# Fitting a helical minibinder to MIF

A protein surface that mixes greasy side chains with exposed backbone sets two chemical tasks at once. A binder must cover the nonpolar groups, and it must offer new partners to any polar groups it takes out of water. This site on a Bacillota macrophage migration inhibitory factor (MIF) posed both tasks to an 83-residue helical minibinder.

Target sequence: MPFIISRVNIPVSEEQEKKLKTRLGRAIELVPGKSEEYLLLGFKDNCRLWLRGNSNAPIAYIEASIFGNESHAGYDKFTLAVTQIFNEILHIPPENIYIKYDDIKAWGVQGMYIDRSFYR

Starting binder sequence: PTMPERVARVAREIVAHLRRLTDSEELLRDAEEAAYREILRAARRAEREGAPERDMLNYIDGPIMSVLGESLRRIEALKAAAQ

Computed backbone of the complex, before any changes:
């Protein structure tokens, strides 16, 4: 049950958003056992972002909240894929892309509470 | 506990949650059977792929949510039919 939200300091068109959605849906499969079926995506554009004291160049800050992947398997490949996706579709330089990973300890999904003790 | 026993416990937890939302014993039985089958299949895939134990939820959370989502849709259909 992953949630990926991206924040960029440039406008994102509807066409670009659909391309991002499609590419991210495939990329999440690099995390073993995950699929697009329960992927939640959020896109925020025109954000006030500063990197290295500068806001004029395109910047992306991406948060990946992931449940159940305690070993962080696939994060190296996922990091490369997401960086490429935002570079190719939004033309954001790879050096201006930051990705944060949050290990989710507990989720509420579809009205059900679940945490790590659910499989024991 | 064995993997099948742990999977059966997960299926029972899903049913325990759904029982708060419906009195349909047929739906609850269907959900338990589907959960056991689908979660066990995913757990066996994780084992075949060599996933560490701590990553099991990576593989089984999708099937858990799929059974839950289908059950919620059936509950809404039962409510609509009763109107």
């Amino acid at each position: 049950m992953p949630f990926i939200i991206s924040r960029v300091n440039i406008p994102v068109s509807e066409e670009q958003e659909k391309k991002l959605k499609t590419r991210l849906g495939r990329a999440i499969e690099l995390v073993p056992g995950k699929s697009e079926e329960y992927l939640l995506l959020g896109f925020k554009d025109n954000c006030r972002l500063w990197l290295r004291g500068n806001s004029n160049a395109p910047i992306a800050y991406i948060e990946a909240s992931i449940f159940g992947n305690e070993s962080h398997a696939g994060y190296d490949k996922f990091t490369l894929a997401v960086t490429q996706i935002f570079n190719e579709i939004l033309h954001i330089p790879p050096e201006n892309i930051y990705i944060k990973y949050d290990d989710i300890k507990a989720w509420g999904v579809q009205g059900m509470y679940i945490d790590r003790s659910f499989y024991r | 506990p064995t993997m099948p026993e742990r999977v059966a416990r997960v299926a029972r937890e899903i049913v325990a949650h759904l029982r708060r939302l419906t009195d349909s014993e047929e739906l609850l039985r269907d959900a338990e059977e589907a959960a056991y089958r689908e979660i066990l299949r995913a757990a066996r895939r994780a084992e075949r792929e060599g996933a560490p134990e701590r990553d099991m939820l990576n593989y089984i959370d999708g099937p858990i949510m799929s059974v839950l989502g289908e059950s919620l849709r059936r509950i809404e259909a039962l409510k609509a039919a009763a109107q």

Every structure described here, and every gain, loss or lack of change, was a computational estimate rather than a measurement.

The binder's first helix lay against the target's C-terminal residues F118, Y119 and R120. Its third helix crossed the target's N-terminal M1 and the loops around K34, N69 and Q110. Each variant carried one substitution in the binder and was compared with the baseline, meaning the best design up to that point.

## Beside the target's aromatic tail

The first variant, M56Y, replaced a methionine in the third helix that rested against target Y119. The modelled interface was essentially unchanged, so the starting design remained the baseline. The tyrosine met the same target ring, and binder L57 added a contact with target G68. Either side chain could apparently provide adequate cover for Y119.

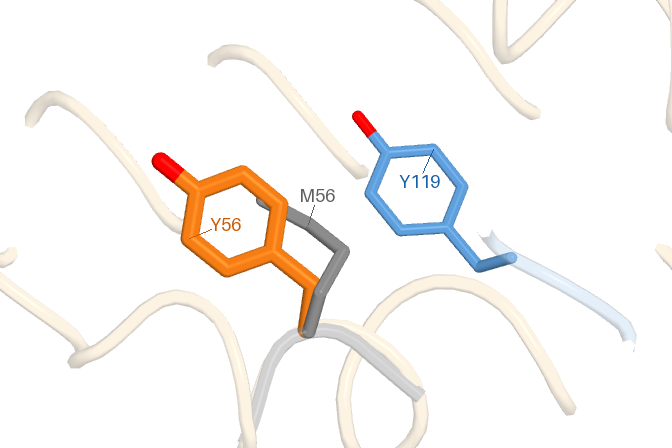
Binder substitution M56Y beside target Y119, with the old side chain in gray, the new one in orange and the target in blue. Here and below, any dashes link polar atoms that lie close in one sampled model; only those that persist from model to model count as bonds in the text.

In the first helix, E13L put leucine in place of a glutamate that lay against target F118. The modelled interface improved, and this variant became the baseline.

Leucine touched the same ring, and a hydrocarbon side chain probably suited it better than a charged one. Nearby, binder R9 moved its hydrogen bonding from the backbone of target R120 to that of S117 and F118. Binder I64 also reached target I114, while binder I14 lost touch with F118.

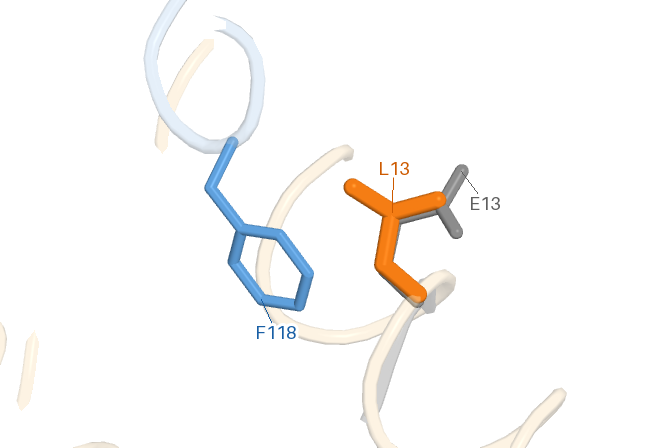
Binder substitution E13L next to target F118.

## At the target's N-terminus

D61Y exchanged an aspartate for tyrosine. The aspartate had formed a salt bridge with target K34, hydrogen-bonded to the backbone of target M1, and touched both M1 and F67. The modelled interface deteriorated, and the substitution was dropped. Tyrosine leaned on target M1 and Y38 but made neither polar interaction, which suggested that its larger surface was a poor trade for a well-placed negative charge.

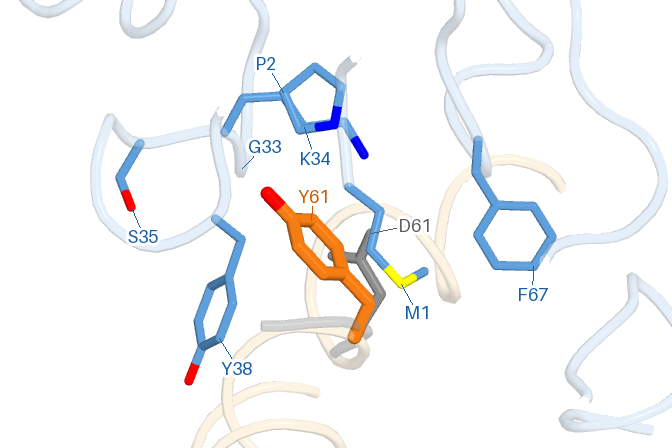
Binder substitution D61Y among target residues including M1, K34, Y38 and F67.

## Over the ring of target F118

L13A shortened the leucine that covered target F118 to a methyl group. This made the modelled interface deteriorate. Alanine still reached the ring, and binder I14 regained contact with it, but binder R9 lost its hydrogen bonds to target S117 and F118, as did binder R6 to target R120. The leucine's bulk may have helped seat the target's tail against these arginines.

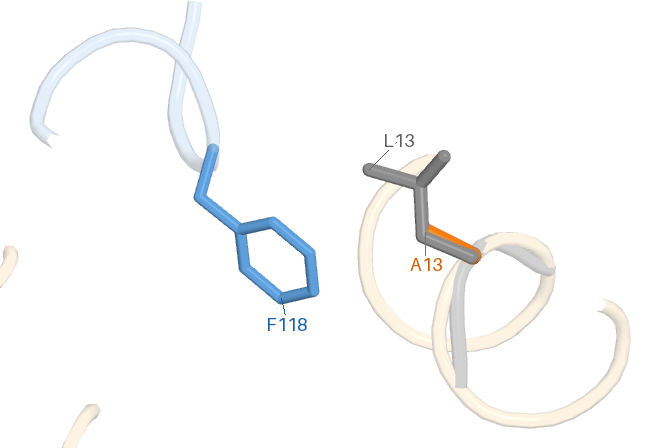
Binder substitution L13A with target F118.

L13S placed a small, polar serine where the same leucine met target F118. Again the modelled interface deteriorated, and leucine stayed in the baseline. Serine touched the ring, but binder R9 lost the same backbone bonds and binder I64 parted from target I114. Glutamate, alanine, serine and leucine had all contacted F118, so the likely distinction was how much nonpolar surface each offered it.

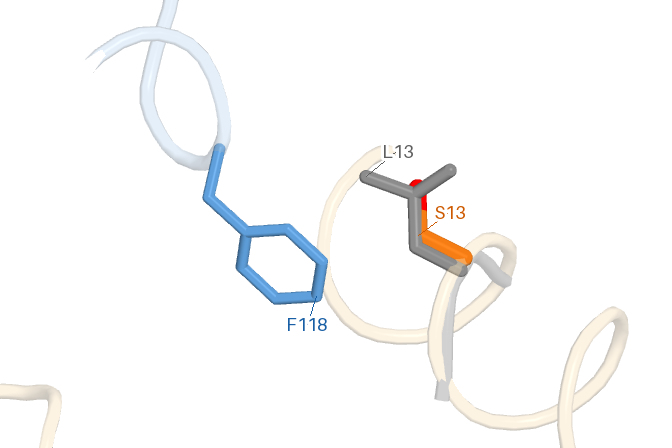
Binder substitution L13S with target F118.

## Between the target's P32 and N69 loops

N58S shortened an asparagine in the third helix. It had sat against target N69 and hydrogen-bonded to target K34 and N69, as well as to the backbone at P32 and N69. The modelled interface improved greatly, and the baseline now carried E13L/N58S.

Serine kept only the hydrogen bond to the backbone of target P32 and nestled against G68 and N69. The contacts alone did not explain so large a gain, since hydrogen bonds were lost. Perhaps the smaller residue fitted between the loops with less strain, or buried fewer polar atoms that would otherwise have bonded to water.

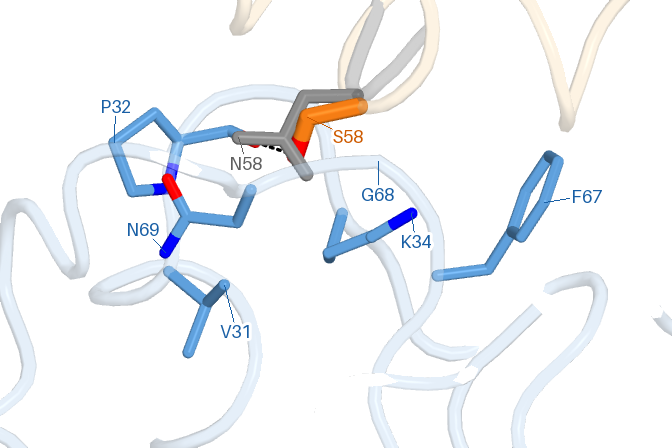
Binder substitution N58S amid target residues including P32, K34, G68 and N69.

## The nonpolar face of the third helix

M65F introduced a ring in place of a methionine that touched target M1, Y38, V109 and I114 and used its backbone to hydrogen-bond to Y38 and Q110. The modelled interface held steady, and methionine was retained. Phenylalanine gained contact with target Q110 and M112 but gave up Y38, while binder I64 lost target I114. The gains and losses plausibly cancelled.

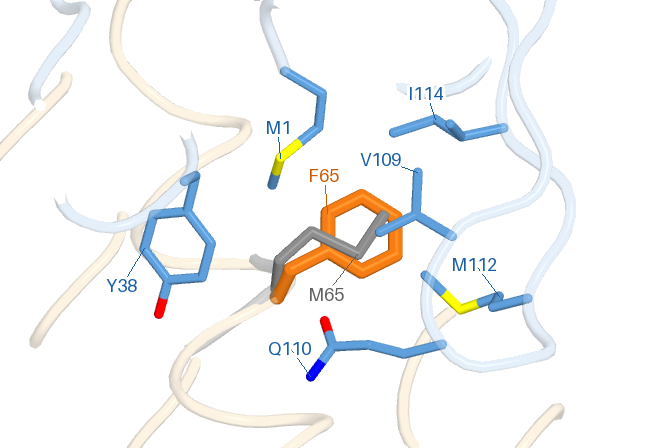
Binder substitution M65F with target M1, Y38, V109, Q110, M112 and I114.

Next door, I64L altered the branching of an isoleucine that lay against target I114 and F118. The modelled interface deteriorated, leaving the baseline as it was. Leucine reached both of those residues, and binder M65 added a contact with target Q110, so no missing contact accounted for the result. The shape of isoleucine, which branches closer to the backbone, may simply have fitted better.

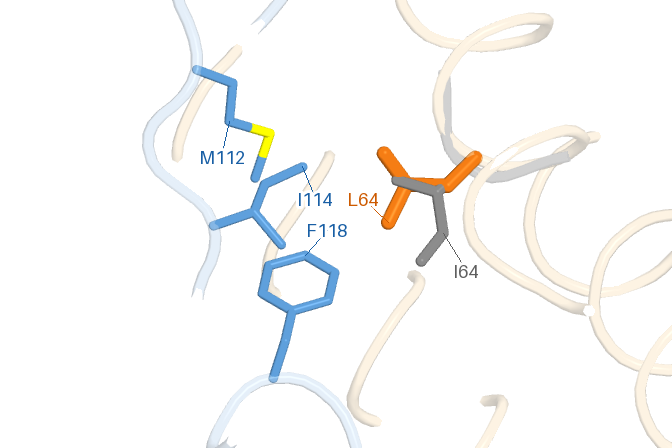
Binder substitution I64L near target M112, I114 and F118.

L57A trimmed a leucine lodged among target F67, R116 and Y119. The result was a deterioration of the modelled interface, and leucine was kept. Alanine touched target F67 and F118 but no longer reached R116 or Y119, and binder R9, I64 and M65 lost interactions too. A larger nonpolar side chain seemed necessary to span the space between the target's loop and its tail.

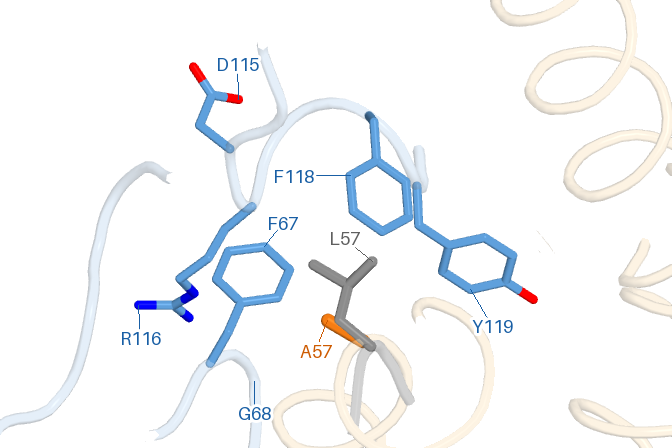
Binder substitution L57A among target residues including F67, R116, F118 and Y119.

## Along the target's G33 to Y38 stretch

S66A removed the hydroxyl from a serine that touched target Y38 and hydrogen-bonded to it through the binder's backbone. The modelled interface neither improved nor deteriorated appreciably, and the baseline stood. Alanine preserved both interactions, as might be expected when a hydrogen bond comes from the main chain.

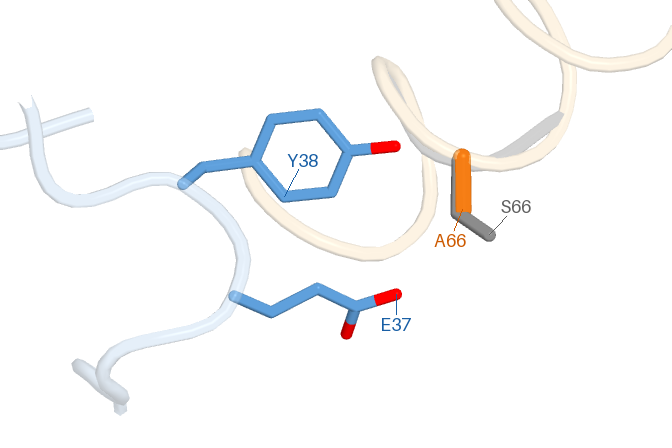
Binder substitution S66A beside target E37 and Y38.

In the second helix, R45K swapped one positive residue for another where arginine only grazed target G33. It made little difference to the modelled interface and was not carried forward. Lysine found no consistent partner on the target, suggesting that this position was too peripheral for a conservative change to matter.

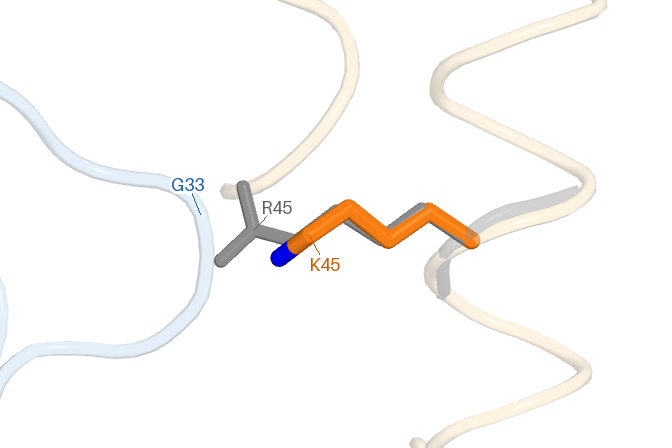
Binder substitution R45K with target G33.

D61Y was then made in the E13L/N58S baseline, where the aspartate still paired with target K34, bonded to the M1 backbone and touched F67. This time the modelled interface deteriorated sharply, and the variant was set aside. Tyrosine contacted only target M1, binder M65 lost M1 and I114, and binder I64 also lost I114. Disturbed packing may have compounded the missing salt bridge, illustrating how the cost of a substitution can depend on its neighbours.

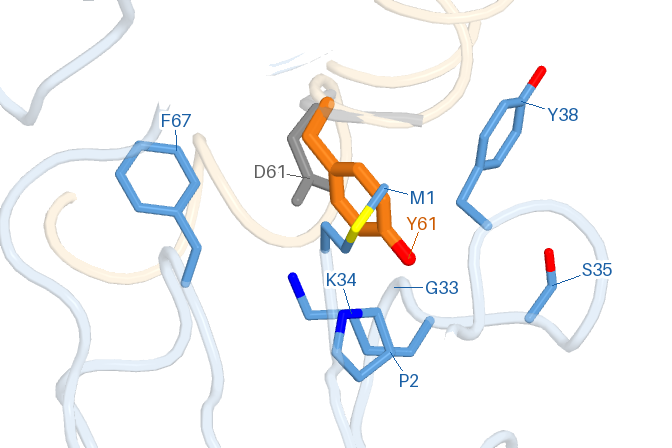
Binder substitution D61Y with target residues including M1, G33, K34, Y38 and F67.

D61V replaced that same aspartate, the partner of target K34 and M1, with a nonpolar residue of similar size. The modelled interface deteriorated, so aspartate remained. Valine kept contact with target M1 and F67 but could form neither the salt bridge nor the hydrogen bond. Because a compact replacement and a bulky one both fell short, the lost polar interactions were the likeliest common cause.

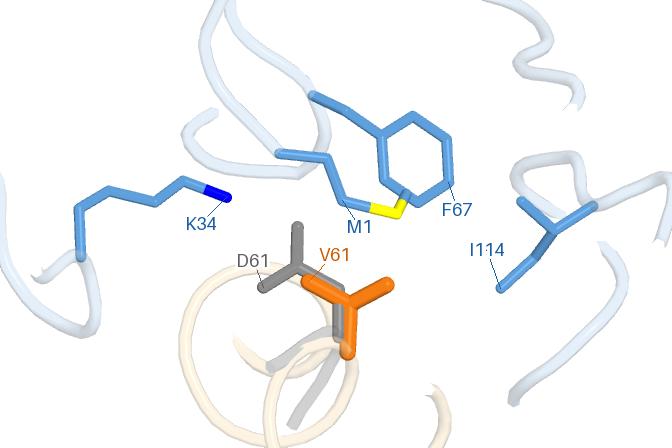
Binder substitution D61V with target M1, K34, F67 and I114.

## At the target's C-terminus

R6F put phenylalanine in place of an arginine that ran along target Y119 and R120 and hydrogen-bonded to the R120 backbone. A large deterioration of the modelled interface followed, and arginine was kept.

Phenylalanine touched only target Y119. Binder R9 shifted its bonding from target S117 and F118 to R120, and binder V10 lost Y119, although binder E53 gained a hydrogen bond to that tyrosine. The end of the target chain probably favored a long, positive hydrogen-bond donor, which an aromatic hydrocarbon could not replace.

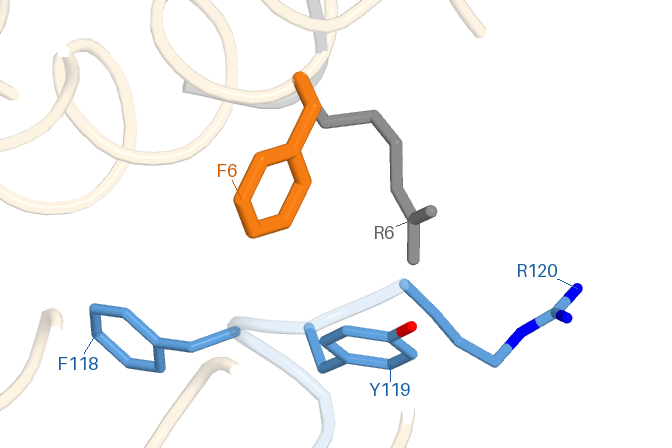
Binder substitution R6F beside target F118, Y119 and R120.

## Against the target's N69 to S71 loop

R54E reversed the charge of an arginine that rested on target E70 and S71. The modelled interface stayed about level, and the baseline did not change. Glutamate still touched target E70 but no longer met S71. Tolerance of a like charge beside E70 suggested that this side chain was exposed enough for water to screen it.

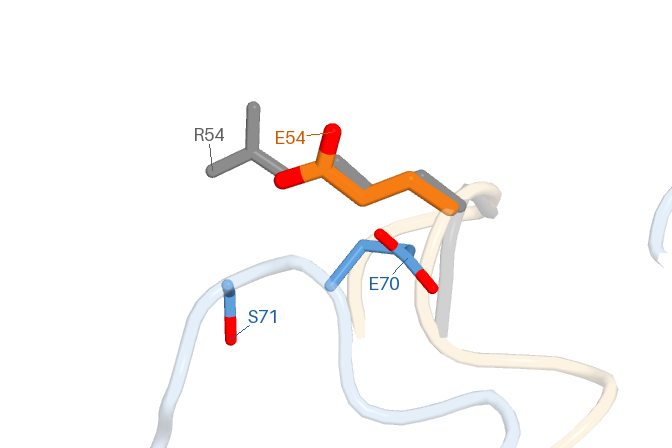
Binder substitution R54E near target E70 and S71.

D55H changed the adjacent aspartate, which touched target N69 and S71 and hydrogen-bonded to the S71 side chain and the backbone of E70 and S71. The modelled interface deteriorated markedly, and histidine was not adopted. It kept the interactions with target S71 but lost those with N69 and E70. Binder R54 also left the loop, and binder R6 lost its bond to target R120. A compact carboxylate could probably accept hydrogen bonds along this loop in a way that the larger ring could not.

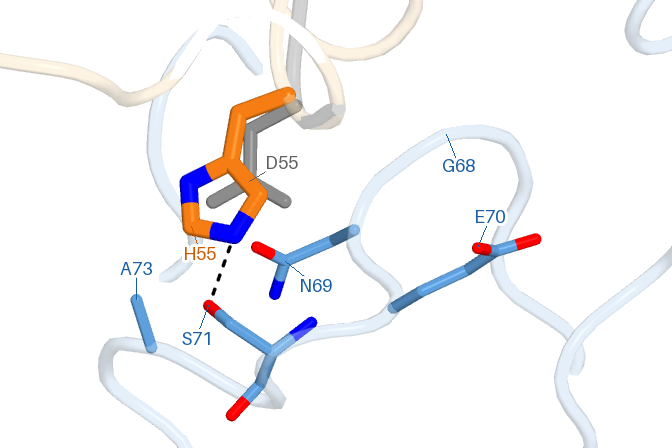
Binder substitution D55H with target G68, N69, E70, S71 and A73.

## Where the first helix met target F118 and Y119

V10W substituted tryptophan for a valine that sat against target F118 and Y119. The modelled interface deteriorated severely, and valine stayed. Tryptophan touched both residues and added hydrogen bonds to their backbone, and binder R9 gained one to target R120. Binder R6, however, lost its whole hold on Y119 and R120. The bulky ring most likely displaced interactions worth more than those it created.

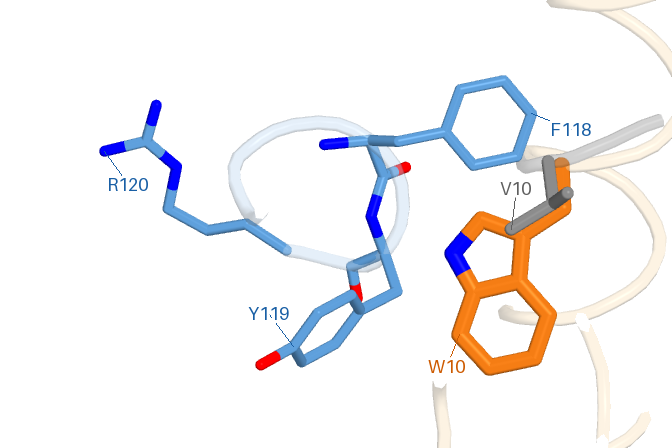
Binder substitution V10W beside target F118, Y119 and R120.

## The interface as a whole

The best design of the series was E13L/N58S. Its modelled interface was greatly improved over that of the starting design and was predicted with confidence.

Final binder sequence: PTMPERVARVARLIVAHLRRLTDSEELLRDAEEAAYREILRAARRAEREGAPERDMLSYIDGPIMSVLGESLRRIEALKAAAQ

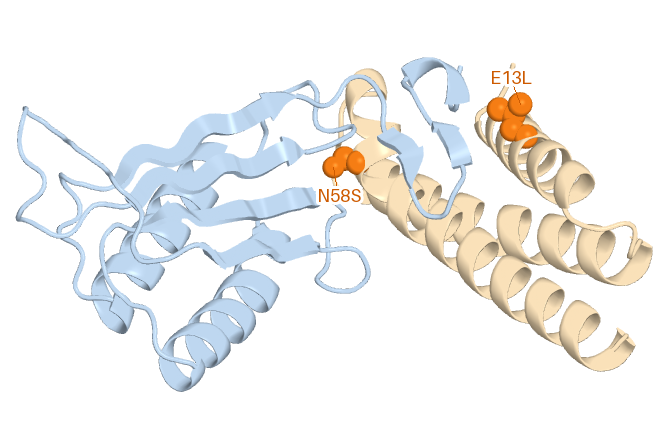
The whole final complex, with the target in pale blue, the binder in pale orange and the substituted binder side chains L13 and S58 as orange spheres.

The predictions favored nonpolar side chains of well-matched size around the target's aromatic tail. On the binder, that meant leucine at 13 over target F118, leucine at 57 between target F67 and Y119, isoleucine at 64 and a compact valine at 10. Shrinking either leucine, changing the branching at 64 or putting tryptophan at 10 was disfavored.

They also favored specific polar partners for the target's exposed backbone and charges: binder R6 at the C-terminus, D61 at target M1 and K34, D55 along target E70 and S71, and a small serine at 58 beside target P32. Binder positions 45, 54, 56, 65 and 66 each tolerated the one alternative tried, without benefit. Above all, the predictions argued against trading the charged anchors at binder positions 6, 55 and 61 for rings, and against adding bulk that gained contacts at a neighbour's expense.